Interviewer: The target is a nucleotidyltransferase domain-containing protein from Micrococcaceae: MIQAAKGTDLFIEFLSQRIGLWPLSPLQVTLFGSAARGDMGNRSDIDLLFIIPDGASDDLYERIADLAVEAYGLTGNDVRPMTYEAAEVHVAPIFDSITSEGIHVYGDEGWLRRRLAGKTAA

The starting binder is a nanobody: QVQLQESGGGLVQAGGSLRLSCAASGRTSIIYAMAWFRQTPGKEREFVAAIKTGTGTTLYADSVKGRLTISRGNAKNTVSLQMNVLKPDDTAVYYCAAEIMKPNPGYDYWGQGTQVTVSS

Predicted complex (target, then binder):
């Protein structure tokens, strides 16, 4: 007897595989907010953090928007991308919750933590 | 930077209809949602309707449900507000606004506004 797979794990794999096909990669992508706490079935938005290279082209922003549309089609919940170019990342209260409760999706899992500790260049 | 330009305002008799349009230009790839607000003299700016530009998901103020409809326009990066069965109370300056993909929610860019006047 085979049980159904967990929806959160499958969603993370979907996001990671799609982002992995992009010609320019985000530095780190992290799921946070209510979706990270296991509240995926609500009509609330799914919060995704994207940390991206400085000077990112419009193509990368368009791919983020397209991913949000595709994820909406899959889940029925809107996806709210919250983007930071690397130089924009500073200590802020939102990052406390992301580092403690976020679920890694793509890229360098340690990038945000190292930046907030002062170990990466702006 | 995003620039917003409203059009379609004017004078109309009560019970009539108007269609407002807002076109976004500049760095439109960063836009997450577009919205309409309105303001009468002496009052605070009032939310009317919003649409997420990617998904088409809409939100309306209770005061306008059933009479005003926000939709994505025919041209890319354009939204429309169809206003039906207009009342004198709908007289206001209507502003287009855009929310971008940033950490803080809220509308970061605003148009100059277009006057709608509903005569009795």

With each chain numbered sequentially, how does it sit?

Designer: Its CDR1 loop lies against target D58 and Y61 on a helix. CDR2 reaches the target's acidic D45 and D78 and its V69 and Y72, while CDR3 follows the target strand from R80 to Y84. All structures and binding effects here are computed estimates that would need experimental testing.

Interviewer: What does T to R at binder position 55 do?

Designer: It ranks far lower. Binder T55 rests against target V69 and Y72 and hydrogen-bonds to D78. Arginine yields no reliable pose, perhaps because it is too long for that space.

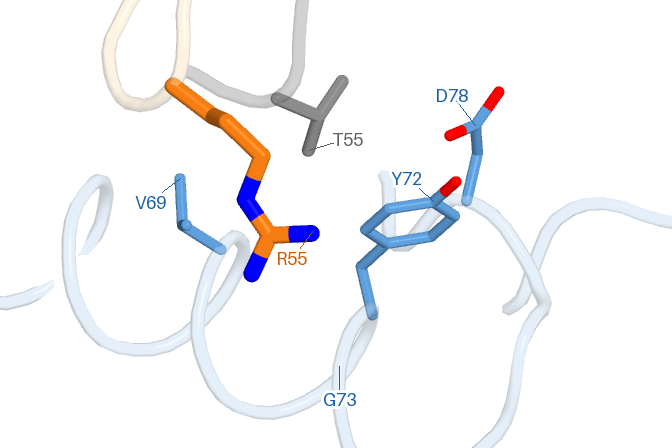
T to R at position 55, with the old side chain gray, the new one orange, and target V69, Y72 and D78 blue. These views use one predicted model apiece and draw its polar contacts as dashes; the text follows the consensus of the predictions, so the two can differ.

Interviewer: And R to E at position 27, I to T at 30, and Y to R at 32?

Designer: Together they are predicted to impair binding severely. Binder R27 forms a salt bridge with target D58, I30 touches target Y61, and Y32 lies against target R80 and P81. The variant cannot be placed confidently. Glutamate may repel D58, but no mutation is isolated.

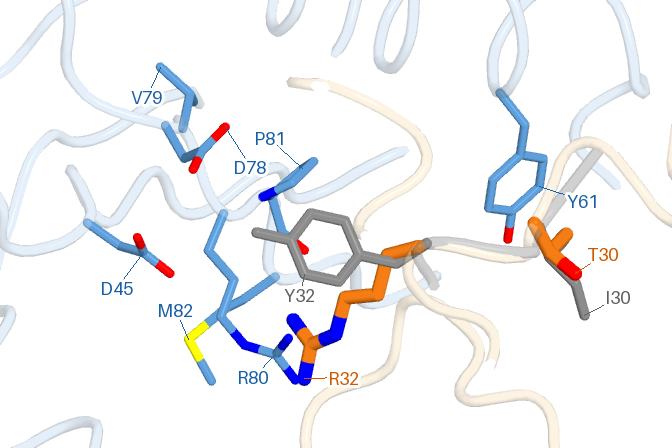
Y to R at position 32 and I to T at 30, overlaid on the earlier pose near target Y61, R80 and P81.

Interviewer: What about R to F at position 27 with P to A at 103?

Designer: That ranks far lower, with no dependable pose. Phenylalanine cannot keep the salt bridge to target D58, and alanine removes the proline ring resting on target Y84. Either could matter.

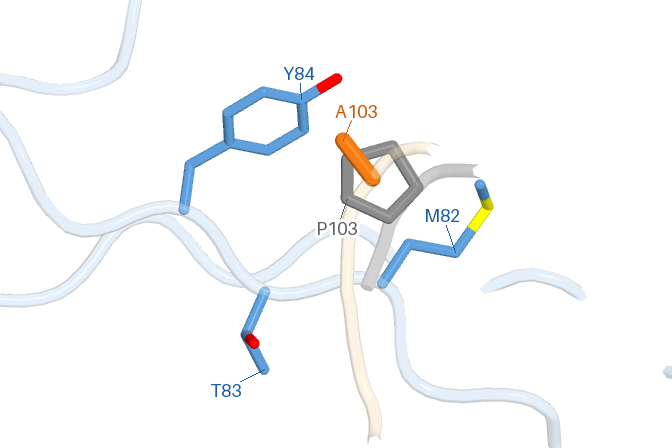
P to A at position 103, overlaid on the earlier pose beside target M82, T83 and Y84.

Interviewer: Suppose R to D at position 27 comes with N to R at 104?

Designer: Expected affinity falls sharply, and the placement is uncertain. Binder N104 only grazes target R80. The mutations could bring like charges together at both target D58 and R80.

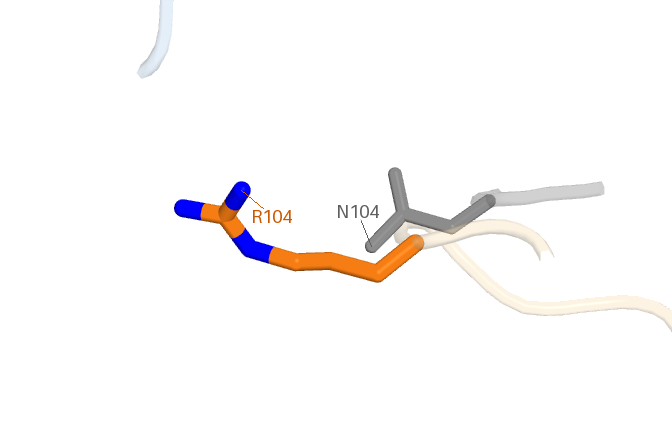
N to R at position 104, overlaid on the earlier pose.

Interviewer: How do T to I at position 55 and T to G at 57 fare?

Designer: They rank far lower, so the starting design remains the current lead. Both binder threonines hydrogen-bond to target D78, and neither replacement has a hydroxyl. That may explain why no convincing pose emerges.

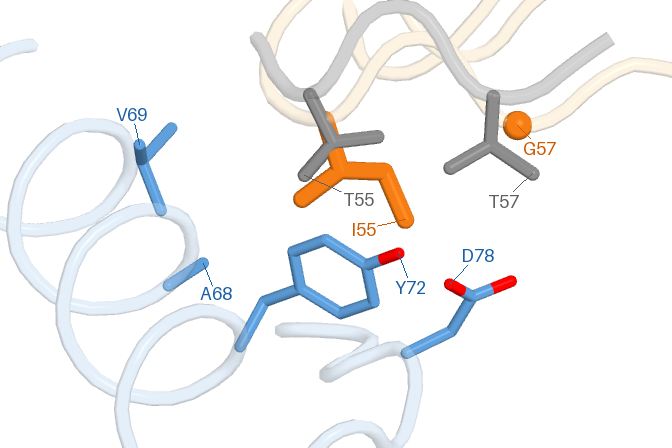
T to I at position 55 and T to G at 57, near target V69, Y72 and D78.

Interviewer: And G to A at position 54?

Designer: It is predicted to improve binding and becomes the current lead. Glycine just brushes target V69, while alanine brushes A65 too. Elsewhere, binder T57 gains packing against target D78 and M101 against target I64, though binder K102 loses a backbone hydrogen bond to target R80. The methyl may help settle the loop.

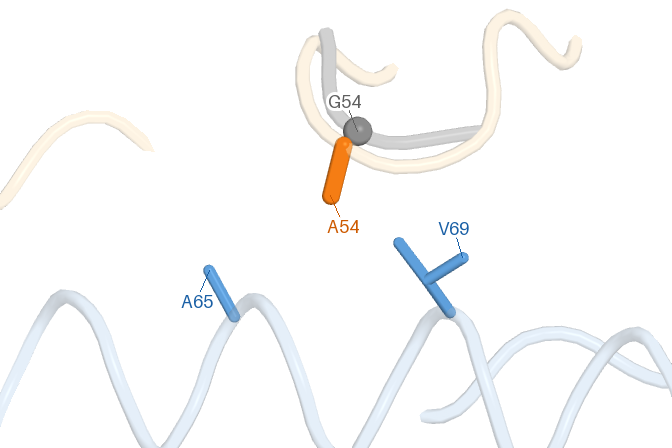
G to A at position 54, beside target A65 and V69.

Interviewer: What follows from S to A at position 29 and I to L at 100?

Designer: The pair ranks higher and is carried forward. Binder A29 still touches target D58 but gives up serine's hydrogen bond and its contact with target E62. L100 grazes target R80, where isoleucine has no steady contact, and binder A54 now packs against target A65. A closer overall fit may outweigh the lost bond.

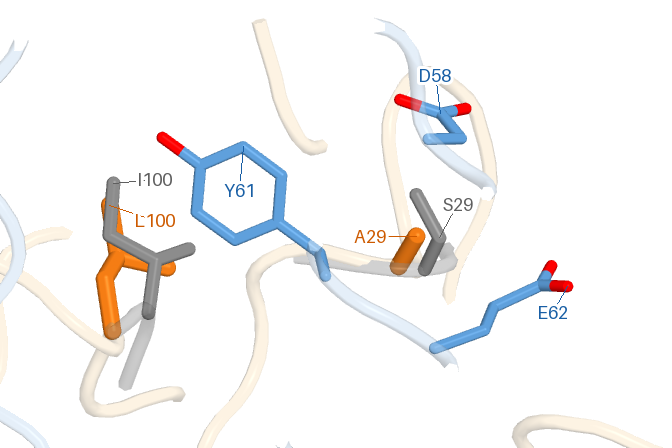
S to A at position 29 and I to L at 100, with target D58, Y61 and E62.

Interviewer: What about Y to R at position 32 alone?

Designer: That is expected to reduce affinity greatly. Arginine keeps the contacts with target R80 and P81 and even hydrogen-bonds to the P81 backbone, so contacts don't explain it. Possibly a positive charge suits R80's surroundings less than an aromatic ring does.

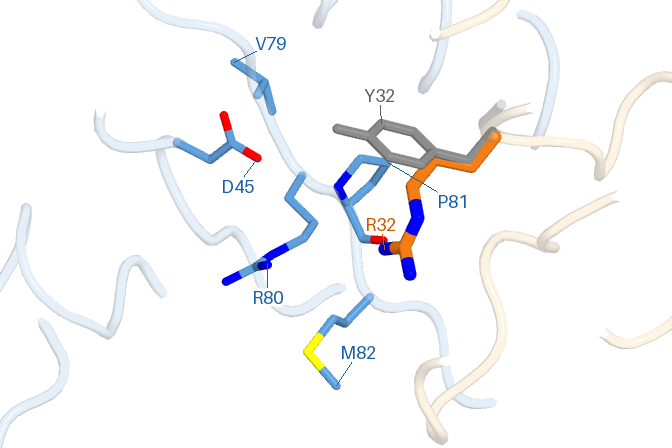
Y to R at position 32, near target R80 and P81.

Interviewer: This round has I to V at position 30, T to V at 55, and K to R at 102. The result?

Designer: It ranks about the same, and the current lead stays. Binder V30 still meets target Y61, and R102 preserves lysine's salt bridge to target E88. V55 loses the hydrogen bond to target D78 but adds packing against A68, perhaps an even trade.

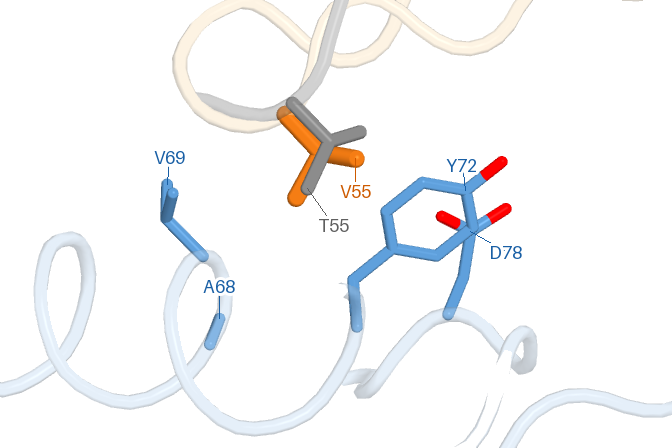
T to V at position 55, among target A68, V69, Y72 and D78.

Interviewer: And A to M at position 54?

Designer: Methionine ranks lower. It keeps the contact with target A65 and also reaches P81. Since alanine outranks both glycine and methionine, the space probably suits just a small side chain.

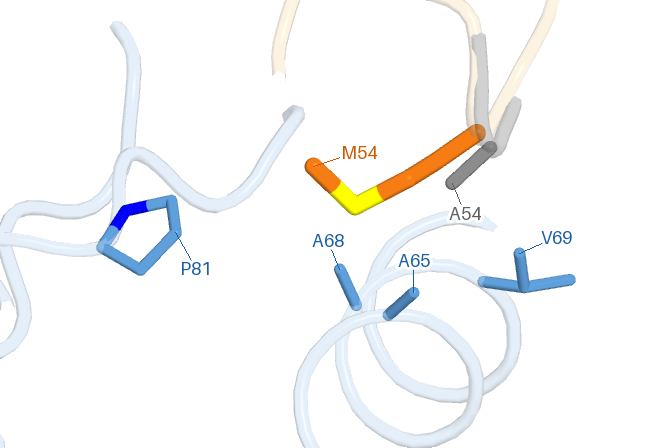
A to M at position 54, near target A65, V69 and P81.

Interviewer: How about R to H at position 27?

Designer: It is predicted to impair binding. Arginine hydrogen-bonds to the target A56 backbone and pairs with D58, whereas histidine hardly reaches D58. Being shorter and mostly neutral likely counts against it.

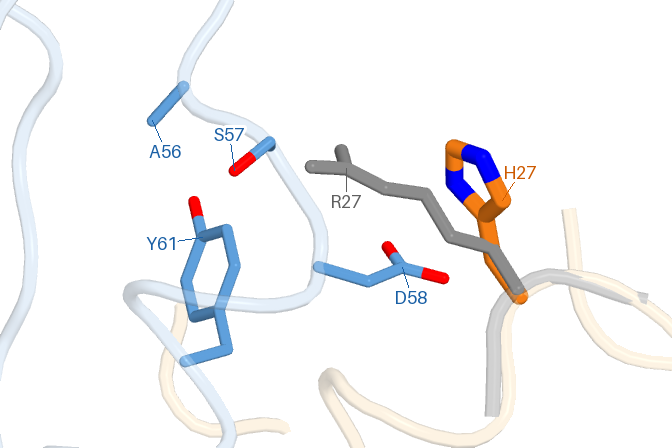
R to H at position 27, beside target A56, D58 and Y61.

Interviewer: What of A to S at position 29, I to R at 30, and P to G at 105?

Designer: They are expected to enhance affinity, and all three enter the current lead. Binder S29 restores the hydrogen bond to target D58, R30 keeps the packing against target Y61, and position 105 still makes no steady contact. Binder M101 gains packing, and K102 a backbone hydrogen bond, with target T83. Meanwhile R27 loses its bond to target A56, and M101 its contact with target Y61. Glycine may let CDR3 fit the strand better, though its share is unknown.

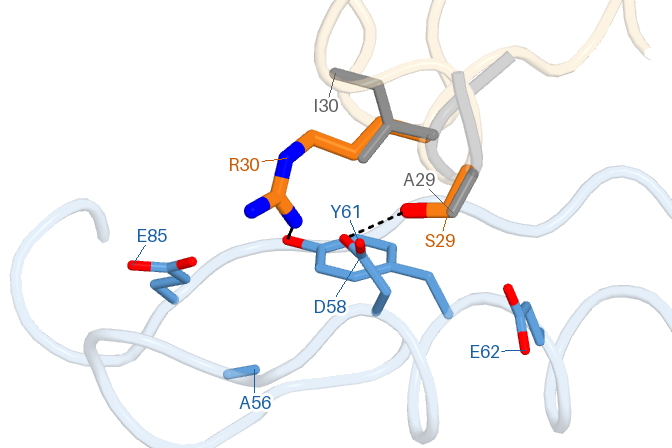
A to S at position 29 and I to R at 30, near target D58, Y61 and E62.

Interviewer: And S to A at position 29, R to H at 30, and K to I at 52?

Designer: That combination ranks far lower. Binder H30 takes over hydrogen bonding to target D58 from S29, but I52 loses lysine's salt bridges to target D45 and D78. Those are the likeliest cost, although contacts with target A65, Y72 and T83 also drop away.

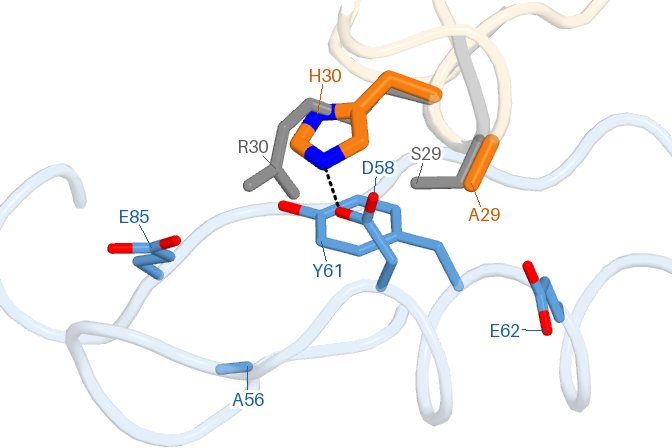
R to H at position 30 and S to A at 29, near target D58, Y61 and E62.

Interviewer: What happens with L to W at position 100, M to W at 101, and P to I at 103?

Designer: Predicted binding is badly impaired, with no trustworthy pose. In the current lead, binder L100 and M101 make backbone hydrogen bonds to target R80. M101 also nestles among target I64, A65, P81 and T83, and P103 meets target M82 and Y84. The bulkier residues may not fit.

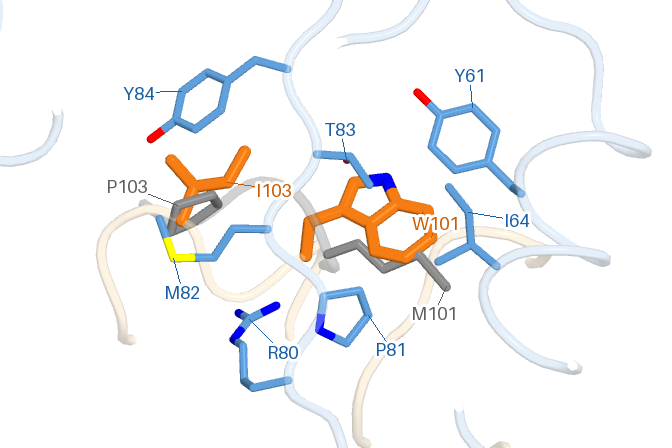
M to W at position 101 and P to I at 103, overlaid on the earlier pose near target I64, P81 and Y84.

Interviewer: And R to T at position 30 with T to I at 55?

Designer: The ranking is essentially unchanged, and neither is kept. Binder T30 still touches target Y61. I55 trades the hydrogen bond to target D78 for packing against A68 and V79. This hints that the earlier drop with I55 involves losing T57, though the surrounding sequence differs.

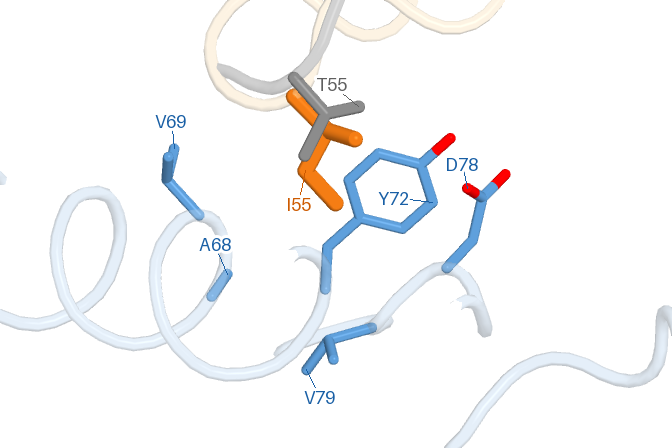
T to I at position 55, among target A68, V69, Y72, D78 and V79.

Interviewer: Which design comes out best overall?

Designer: The current lead, which ranks far higher than the start and has a confidently predicted interface: QVQLQESGGGLVQAGGSLRLSCAASGRTSRIYAMAWFRQTPGKEREFVAAIKTATGTTLYADSVKGRLTISRGNAKNTVSLQMNVLKPDDTAVYYCAAELMKPNGGYDYWGQGTQVTVSS

It carries I to R at position 30, G to A at 54, I to L at 100, and P to G at 105.

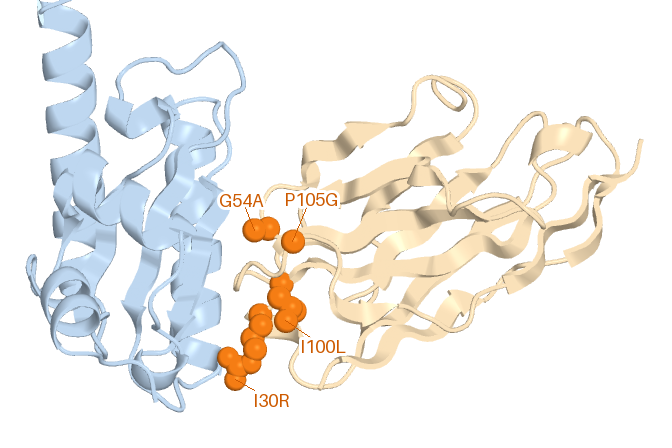
The final complex, with the target pale blue, the binder pale orange, and side chains that differ from the start as orange spheres.

Interviewer: What does this target want from a binder?

Designer: The predictions favor positive K52 and hydroxyl-bearing T57 facing the target's acidic patch around D78, aromatic Y32 against target R80 and P81, and small A54 against target A65. In CDR3, they favor flexible M101 and compact P103 along the target strand, backed by backbone hydrogen bonds, with E99 pairing with target R80 and a positive residue at 102 with target E88.

In the combinations tried, binder position 55 accepts threonine, valine or isoleucine, and position 30 accepts varied side chains against target Y61. Arginine remains the safest choice at 27, although it is not among the final design's main contacts. The predictions argue against arginine at 32 or 55 and methionine at 54. Less certainly, because those mutations come in groups, they disfavor acids at 27, losing the charge at 52, and tryptophans at 100 and 101.